# Shaping a minibinder against an antibiotic biosynthesis monooxygenase

A tryptophan on one of the target's strands offers its broad ring to an approaching binder. The target is an antibiotic biosynthesis monooxygenase from Bacteroidota, and its partner here is an 85-residue minibinder.

Target sequence: MIERIVKLAIDPSSEEGAAFRDIFAQSRNRIASQPGCHGVHLLESEGHFFTYSMWDSEADLNAYRQSTLFGEVWPKTKALFYDKPQTWTCLKTDSSKV

Starting binder: SNNMSRDEARRLLRRLERLYNQMARALAQGGSPNAPIRQIQDAESWEEWQRQQRRGGGQQSQVQNLRQAMEALRELMRALRRMLQ

Co-folded model of the target and the binder:
């Protein structure tokens, strides 16, 4: 099980923020249906969005990142950035007992 | 709007707190060699831009990498706590 955190340089109070909420709403279920995906969540902070997702393996995450769905969604998202995004992949989580 | 239920948000907050504490322990040990997190950049044009930024040695020490990840986790946990108010 791995976890992916993305900090997106999109201001939630801006027009770009509204556009991103629409993109995420339209894409969320398709992303969550990807092999090995256990869901994807959108969170707002001051000046940024975060997305959080969980995957069975890094191989499943990488397959999503090479998918046509990612190629459809990511360019639309990139158009909204005011700065580069930051992404972290947590490769191993100890003692996580759901 | 956010589709996350309050119970999902509480579970996520607890997971992130555990992850934060794991990183804090790694940082206290001088940036443990098996850091549980890796910074990755997605995208075609962003990837090329990032390569140019890394040309001059491209080093983020494991300590610096952990500090940046922990700050992001603090921001994310703060957002979740605000949702739960």

All structures and binding effects described here are predicted by computation, and none is measured in a laboratory. Each round makes changes to the binder's parent sequence, the best design so far, which is replaced only when a variant ranks higher.

## Around the target's tryptophan

What happens when Ile37, a strand residue resting on target Trp88 and Cys90, changes to Tyr? Predicted binding is about the same. Tyrosine keeps both partners, suggesting that a ring fits here but adds little.

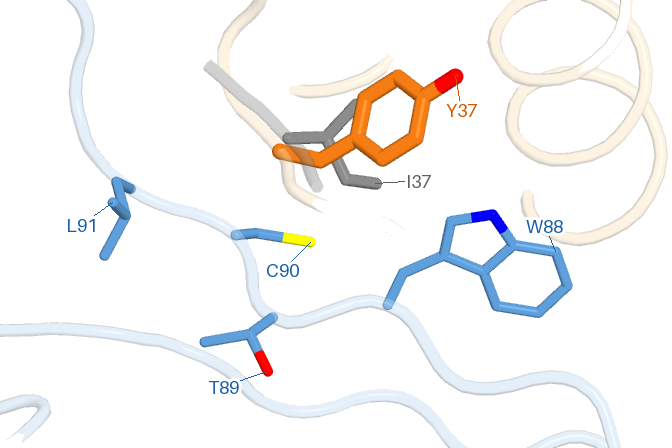
Ile37 to Tyr, with the old side chain gray, the new one orange, and target Trp88, Thr89, Cys90 and Leu91 blue. These views use one predicted model apiece and draw its polar contacts as dashes; the text follows the consensus of the predictions, so the two can differ.

How does Ala72 to Arg fare, where the third helix lies against target Trp88? It ranks lower. The arginine cannot be placed reliably, so its contacts are unknown, but a long, charged side chain may be hard to fit beside the ring.

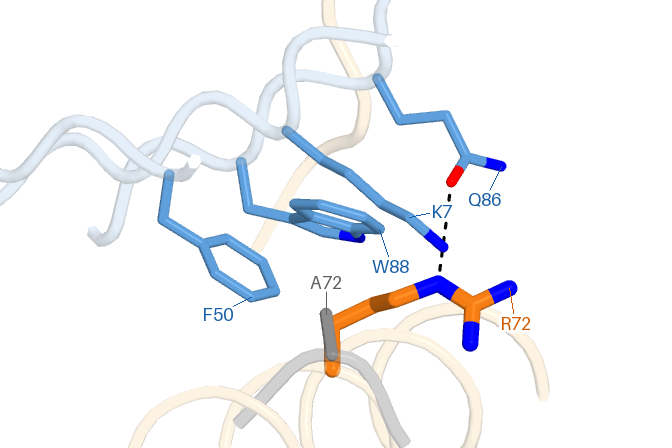
Ala72 to Arg near target Lys7, Phe50 and Trp88.

What about Gln39 to His with Glu75 to Asp? Gln39 lies on target Trp88, while Glu75 meets target Phe50 and forms a salt bridge with target Lys7. Predicted binding is essentially unchanged. These contacts all persist, which may explain the tolerance, though binder Ile40 loses a hydrogen bond to target Thr87.

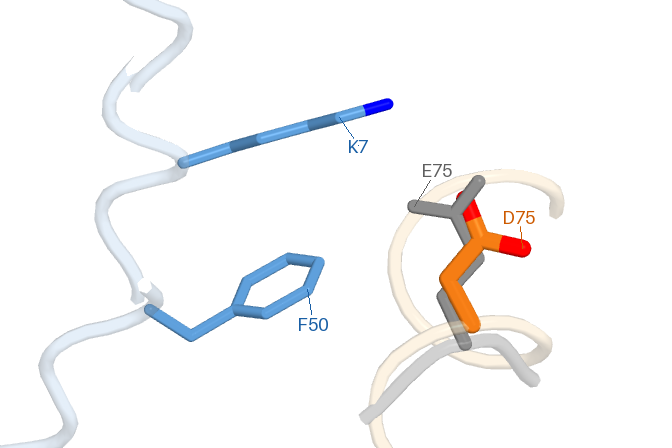
Glu75 to Asp beside target Lys7 and Phe50.

## The rim and its charges

Does Gln50 to Glu matter, at a second-helix position with no lasting target contact? The ranking holds steady. Glutamate also finds no partner, and new contacts elsewhere, with target Asn62 and Ile5, bring no evident benefit.

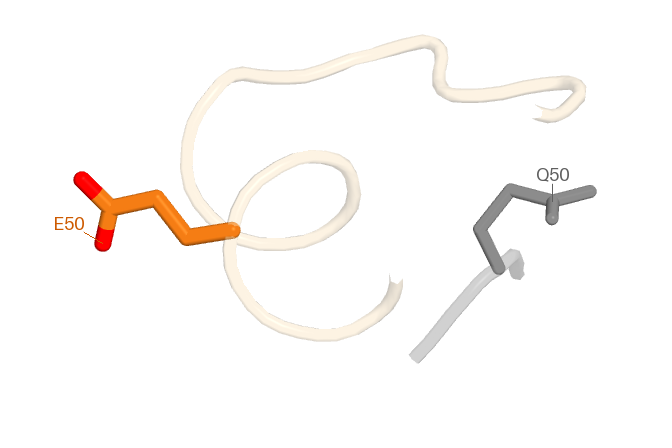
Gln50 to Glu, with the old binder overlaid on the new pose.

What follows from Asn2 to Asp, in a loop position with no regular target partner? Predicted binding stays level. Aspartate only grazes target Arg28, probably too lightly for the opposite charges to count.

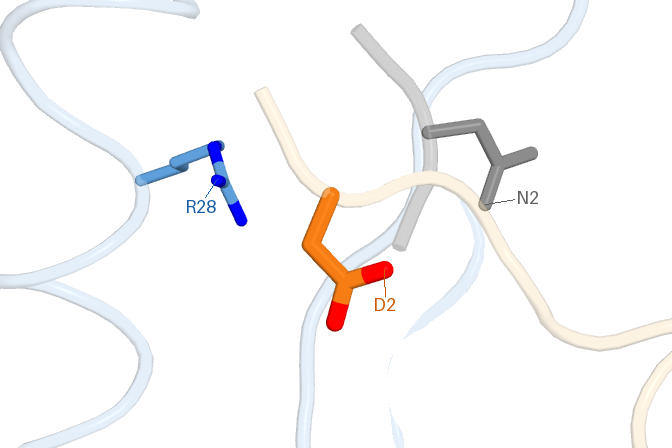
Asn2 to Asp in an overlay near target Arg28.

How do Arg15 to Val and Ala43 to Arg perform together? First-helix Arg15 forms a salt bridge with target Glu3 and leans on target Met54, while loop residue Ala43 brushes target Lys78. The pair ranks alongside the parent sequence. Val15 loses the bridge and Arg43 has no stable partner, but new hydrogen bonds from binder Glu75 to target Ser45 and His48 may compensate.

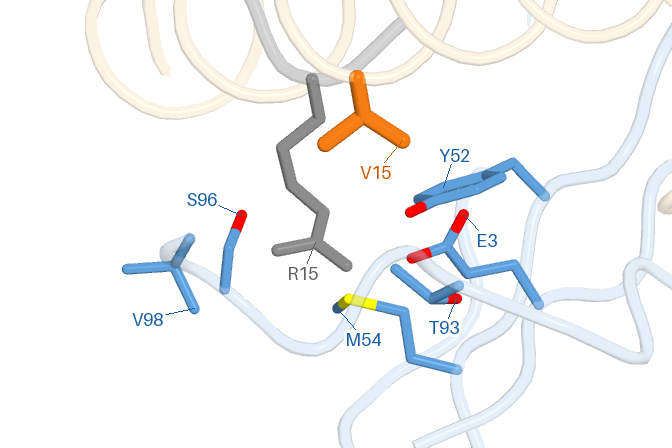
Arg15 to Val near target Glu3, Tyr52 and Met54.

What if Glu75, paired with target Lys7 and touching target Phe50, changes to Leu? Predicted binding hardly moves. Leucine gives up the salt bridge but stays against the ring, so the charge appears dispensable.

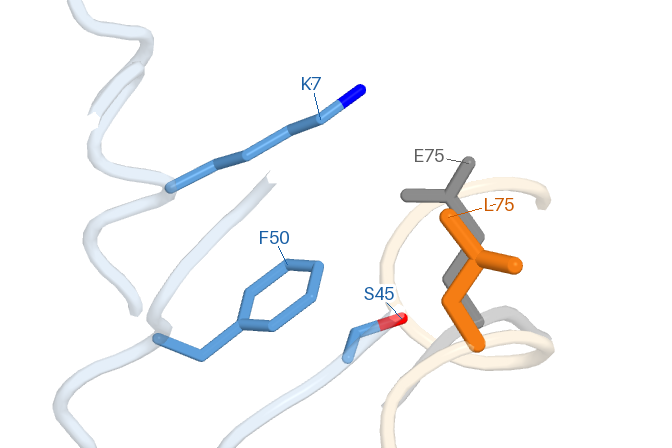
Glu75 to Leu beside target Lys7, Ser45 and Phe50.

Do Ser1 to Gln and Trp49 to Asp make a difference? Terminal Ser1 skims target Arg21, and second-helix Trp49 has no consistent target contact. The rank is much the same. Neither replacement engages the target, which probably explains it.

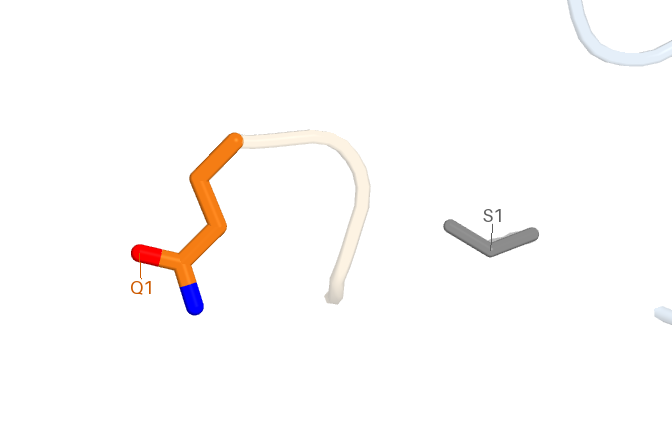
Ser1 to Gln, with the old binder overlaid on the new pose.

## The helices against the target's sheet

What comes of Glu8 to Leu with Leu12 to Pro? In the first helix, Glu8 lightly touches target His41 and Leu12 sits on target Tyr52. Predicted binding is weaker. Both contacts remain, but binder Met4 leaves target His41. Proline may distort the helix, although this round cannot separate the changes.

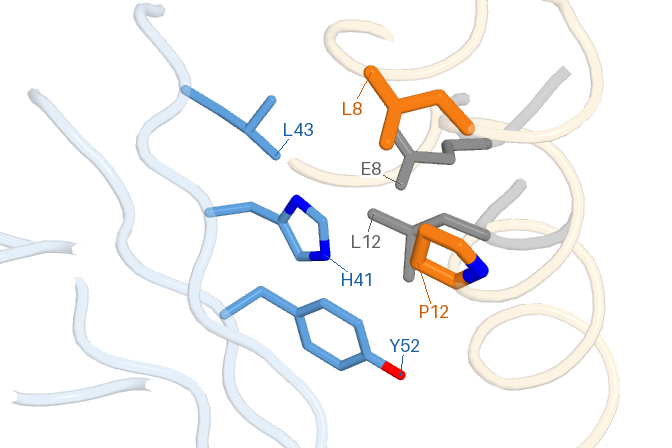
Leu12 to Pro and Glu8 to Leu near target His41, Leu43 and Tyr52.

And Leu12 to Val with Leu16 to His? Both leucines meet target Tyr52, Leu16 only faintly. This variant ranks lower. Val12 keeps its partner and His16 settles against target Ile5 and Tyr52, but binder Ala69 loses target Trp88 and binder Leu76 loses target Leu43. A shorter side chain, a polar ring or both may unsettle this nonpolar patch.

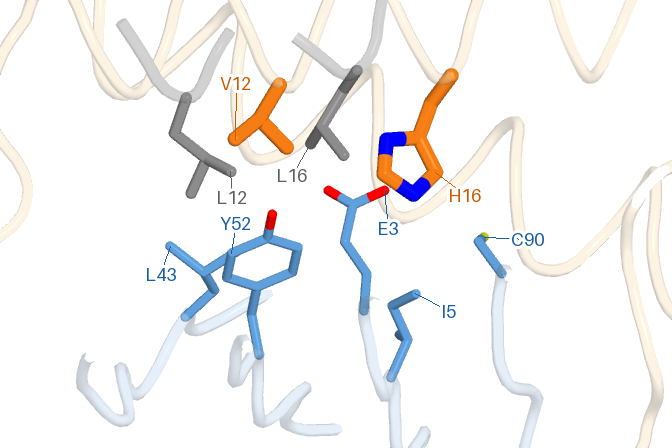
Leu16 to His and Leu12 to Val near target Ile5, Leu43 and Tyr52.

What happens when Asn3 to Gln accompanies Arg15 to Val? Loop residue Asn3 brushes target Arg28, and Arg15 engages target Glu3 and Met54. Predicted binding is effectively unchanged. Gln3 has no firm contact, Val15 only skims the target, and binder Glu75 again reaches target Ser45 and His48. The bridge to target Glu3 seems replaceable.

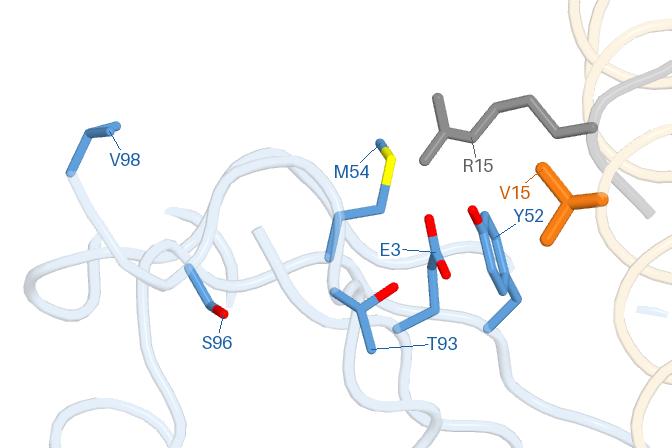
Arg15 to Val beside target Glu3, Tyr52 and Met54.

How does Glu44 to Ala with Leu76 to Met compare? Glu44, in a loop, grazes target Lys78, while third-helix Leu76 rests on target Leu43 and Phe50. Predicted binding is greatly improved, and both changes enter the parent sequence. Met76 keeps leucine's partners and extends to target Ile5 and Tyr52, while binder Leu12 and Leu73 gain target His41 and Ile5, respectively. Ala44 makes no lasting contact. Methionine's longer, flexible chain plausibly fills the hydrophobic patch more fully, but neither change is tested alone.

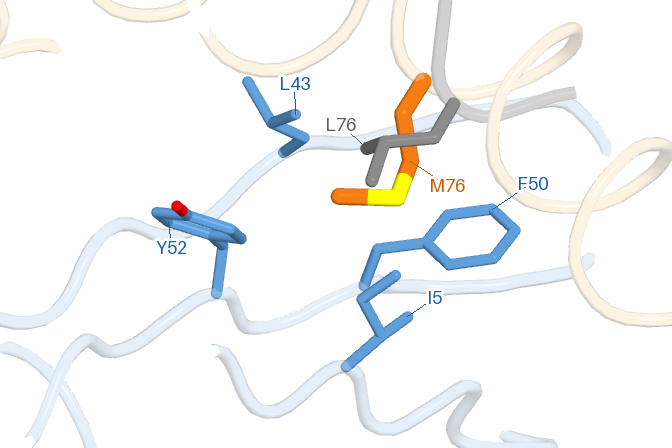
Leu76 to Met among target Ile5, Leu43, Phe50 and Tyr52.

## The strand pairing and its neighbours

What does Ala69 to Gln do, where the third helix meets target Trp88? Predicted binding is reduced. Glutamine still touches the ring, but the binder shifts, its strand takes new backbone partners, and binder Arg38 loses its salt bridge to target Glu58. The extra bulk may prevent a close fit.

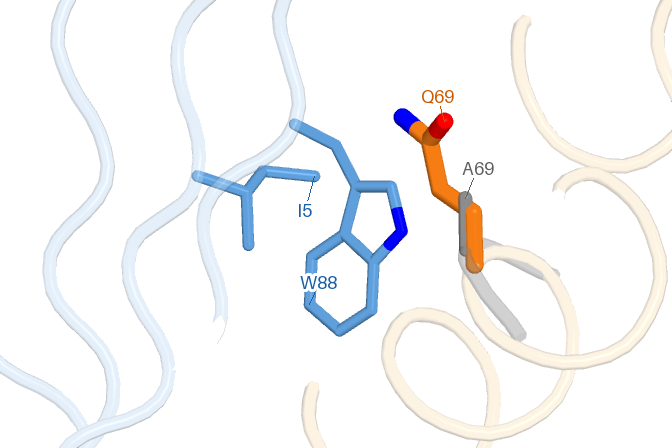
Ala69 to Gln beside target Ile5 and Trp88.

What if strand residue Ile37, now lying on target Cys90, changes to Thr? It ranks about level. Threonine scarcely reaches the cysteine, and backbone hydrogen bonds to target Thr87, Thr89 and Leu91 disappear. The contacts do not explain why this costs so little.

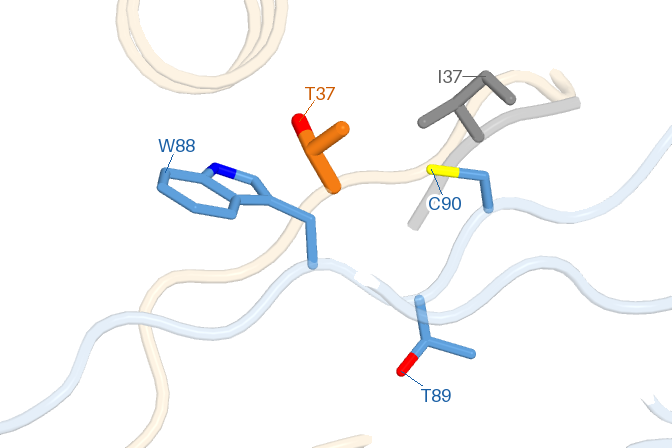
Ile37 to Thr in an overlay near target Trp88, Thr89 and Cys90.

How does the loop respond to Asp42 to Tyr and Ala43 to Gly, at positions that now only brush target Arg65? Predicted binding remains similar. Tyr42 hydrogen-bonds to target Trp74 and lies against it and target Pro85, while Gly43 has no settled contact. Glycine's flexibility might offset the added packing.

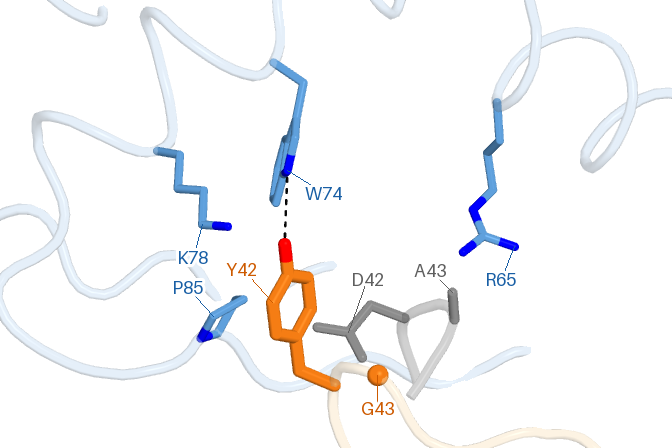
Asp42 to Tyr and Ala43 to Gly near target Arg65, Trp74 and Pro85.

What about Ala43 to Leu alone, at that same glancing contact with target Arg65? The ranking is practically unchanged. The binder moves, and its backbone at positions 43 and 44 hydrogen-bonds to that arginine, while binder Arg38 loses its salt bridge. Gains and losses may cancel.

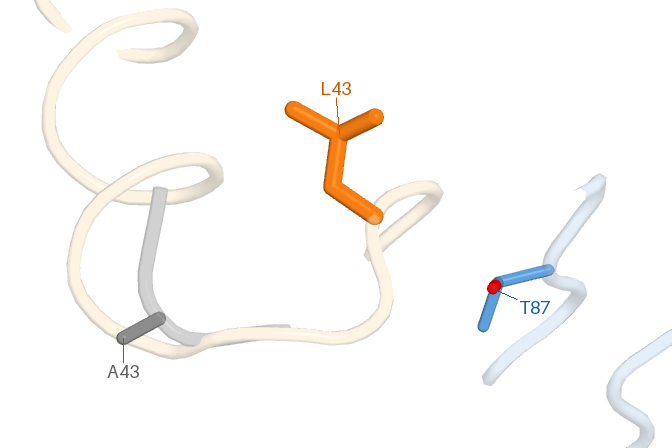
Ala43 to Leu in an overlay near target Thr87.

What results from Ala69 to Gln with Met76 to Ile? Ala69 meets target Trp88, and Met76 spans target Ile5, Leu43, Phe50 and Tyr52. Predicted binding is far weaker. Gln69 stays on the tryptophan, but Ile76 misses target Tyr52, and the shifted binder loses first-helix contacts with target His41 and Cys90. Since Ala69 to Gln alone costs less, the shorter, branched isoleucine probably adds to the loss.

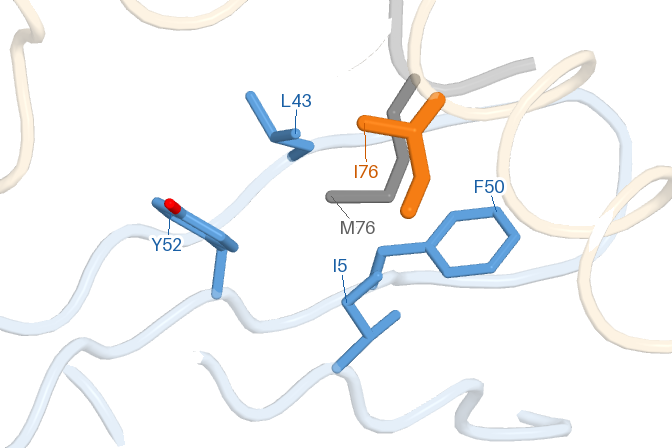
Met76 to Ile among target Ile5, Leu43, Phe50 and Tyr52.

How does Gln39 to Val fare, on the strand against target Trp88? Predicted binding is stronger, and the change joins the parent sequence. Valine stays on the ring as the strand slides, pairing the backbones of binder Pro36 and Arg38 with target Thr93 and Leu91. Binder Met23 also reaches target Cys90. Related shifts in earlier rounds bring no gain, so valine's nonpolar surface and preference for strands likely contribute.

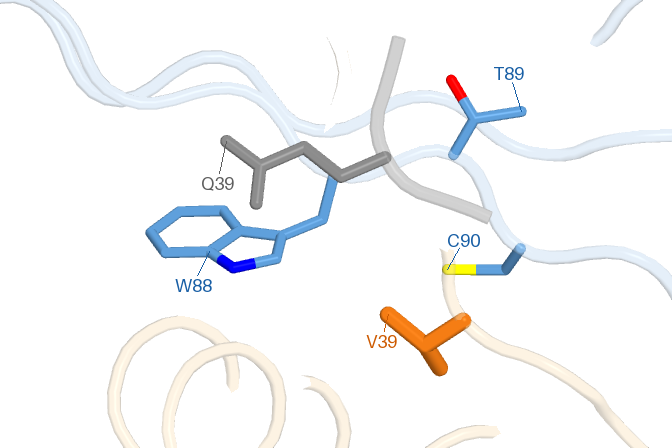
Gln39 to Val in an overlay near target Trp88, Thr89 and Cys90.

Do Asn2 to His and Glu75 to Asp alter the picture? Asn2 now hydrogen-bonds to the backbone of target Leu42, and Glu75 still meets target Lys7 and Phe50. Predicted binding is about unchanged. His2 loses the hydrogen bond and Asp75 retains only the ring contact, suggesting that these polar links are optional.

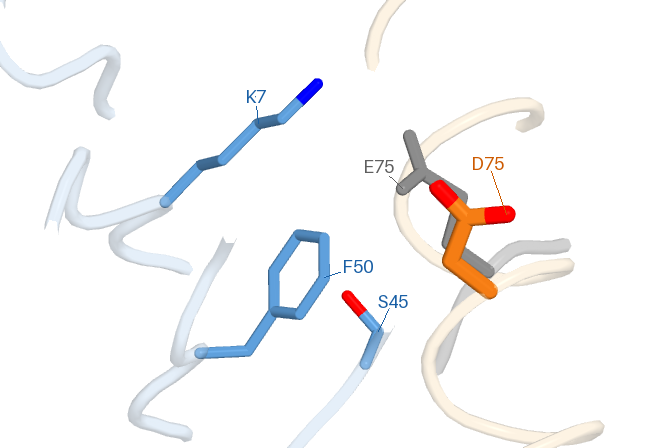
Glu75 to Asp beside target Lys7, Ser45 and Phe50.

## The whole interface

The best design carries Gln39 to Val, Glu44 to Ala and Leu76 to Met. It ranks far higher than the start, and its interface is predicted with confidence.

Final binder: SNNMSRDEARRLLRRLERLYNQMARALAQGGSPNAPIRVIQDAASWEEWQRQQRRGGGQQSQVQNLRQAMEALREMMRALRRMLQ

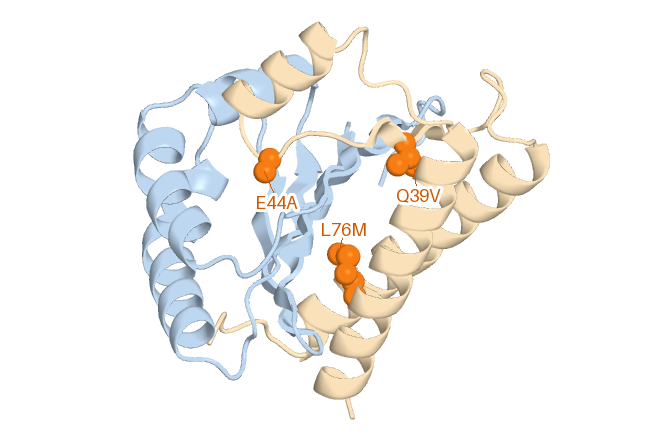
The final complex, with the target pale blue, the binder pale orange and side chains that differ from the start as orange spheres.

The predictions favor a binder that covers the target's hydrophobic sheet and pairs backbone to backbone along target Thr87 to Thr93. At binder position 76, they favor a long, flexible, nonpolar side chain such as methionine, reaching target Ile5, Leu43, Phe50 and Tyr52. Around target Trp88, they favor valine at binder position 39 and small alanines at 69 and 72. Leucines at binder positions 12 and 16 suit target Tyr52, though that evidence comes from paired changes.

The salt bridges from binder positions 15 and 75 appear optional, and positions 37, 42 and 43 accept varied side chains. The predictions disfavor long polar residues at 69 and 72, and advise caution with isoleucine at 76, proline or valine at 12, and histidine at 16.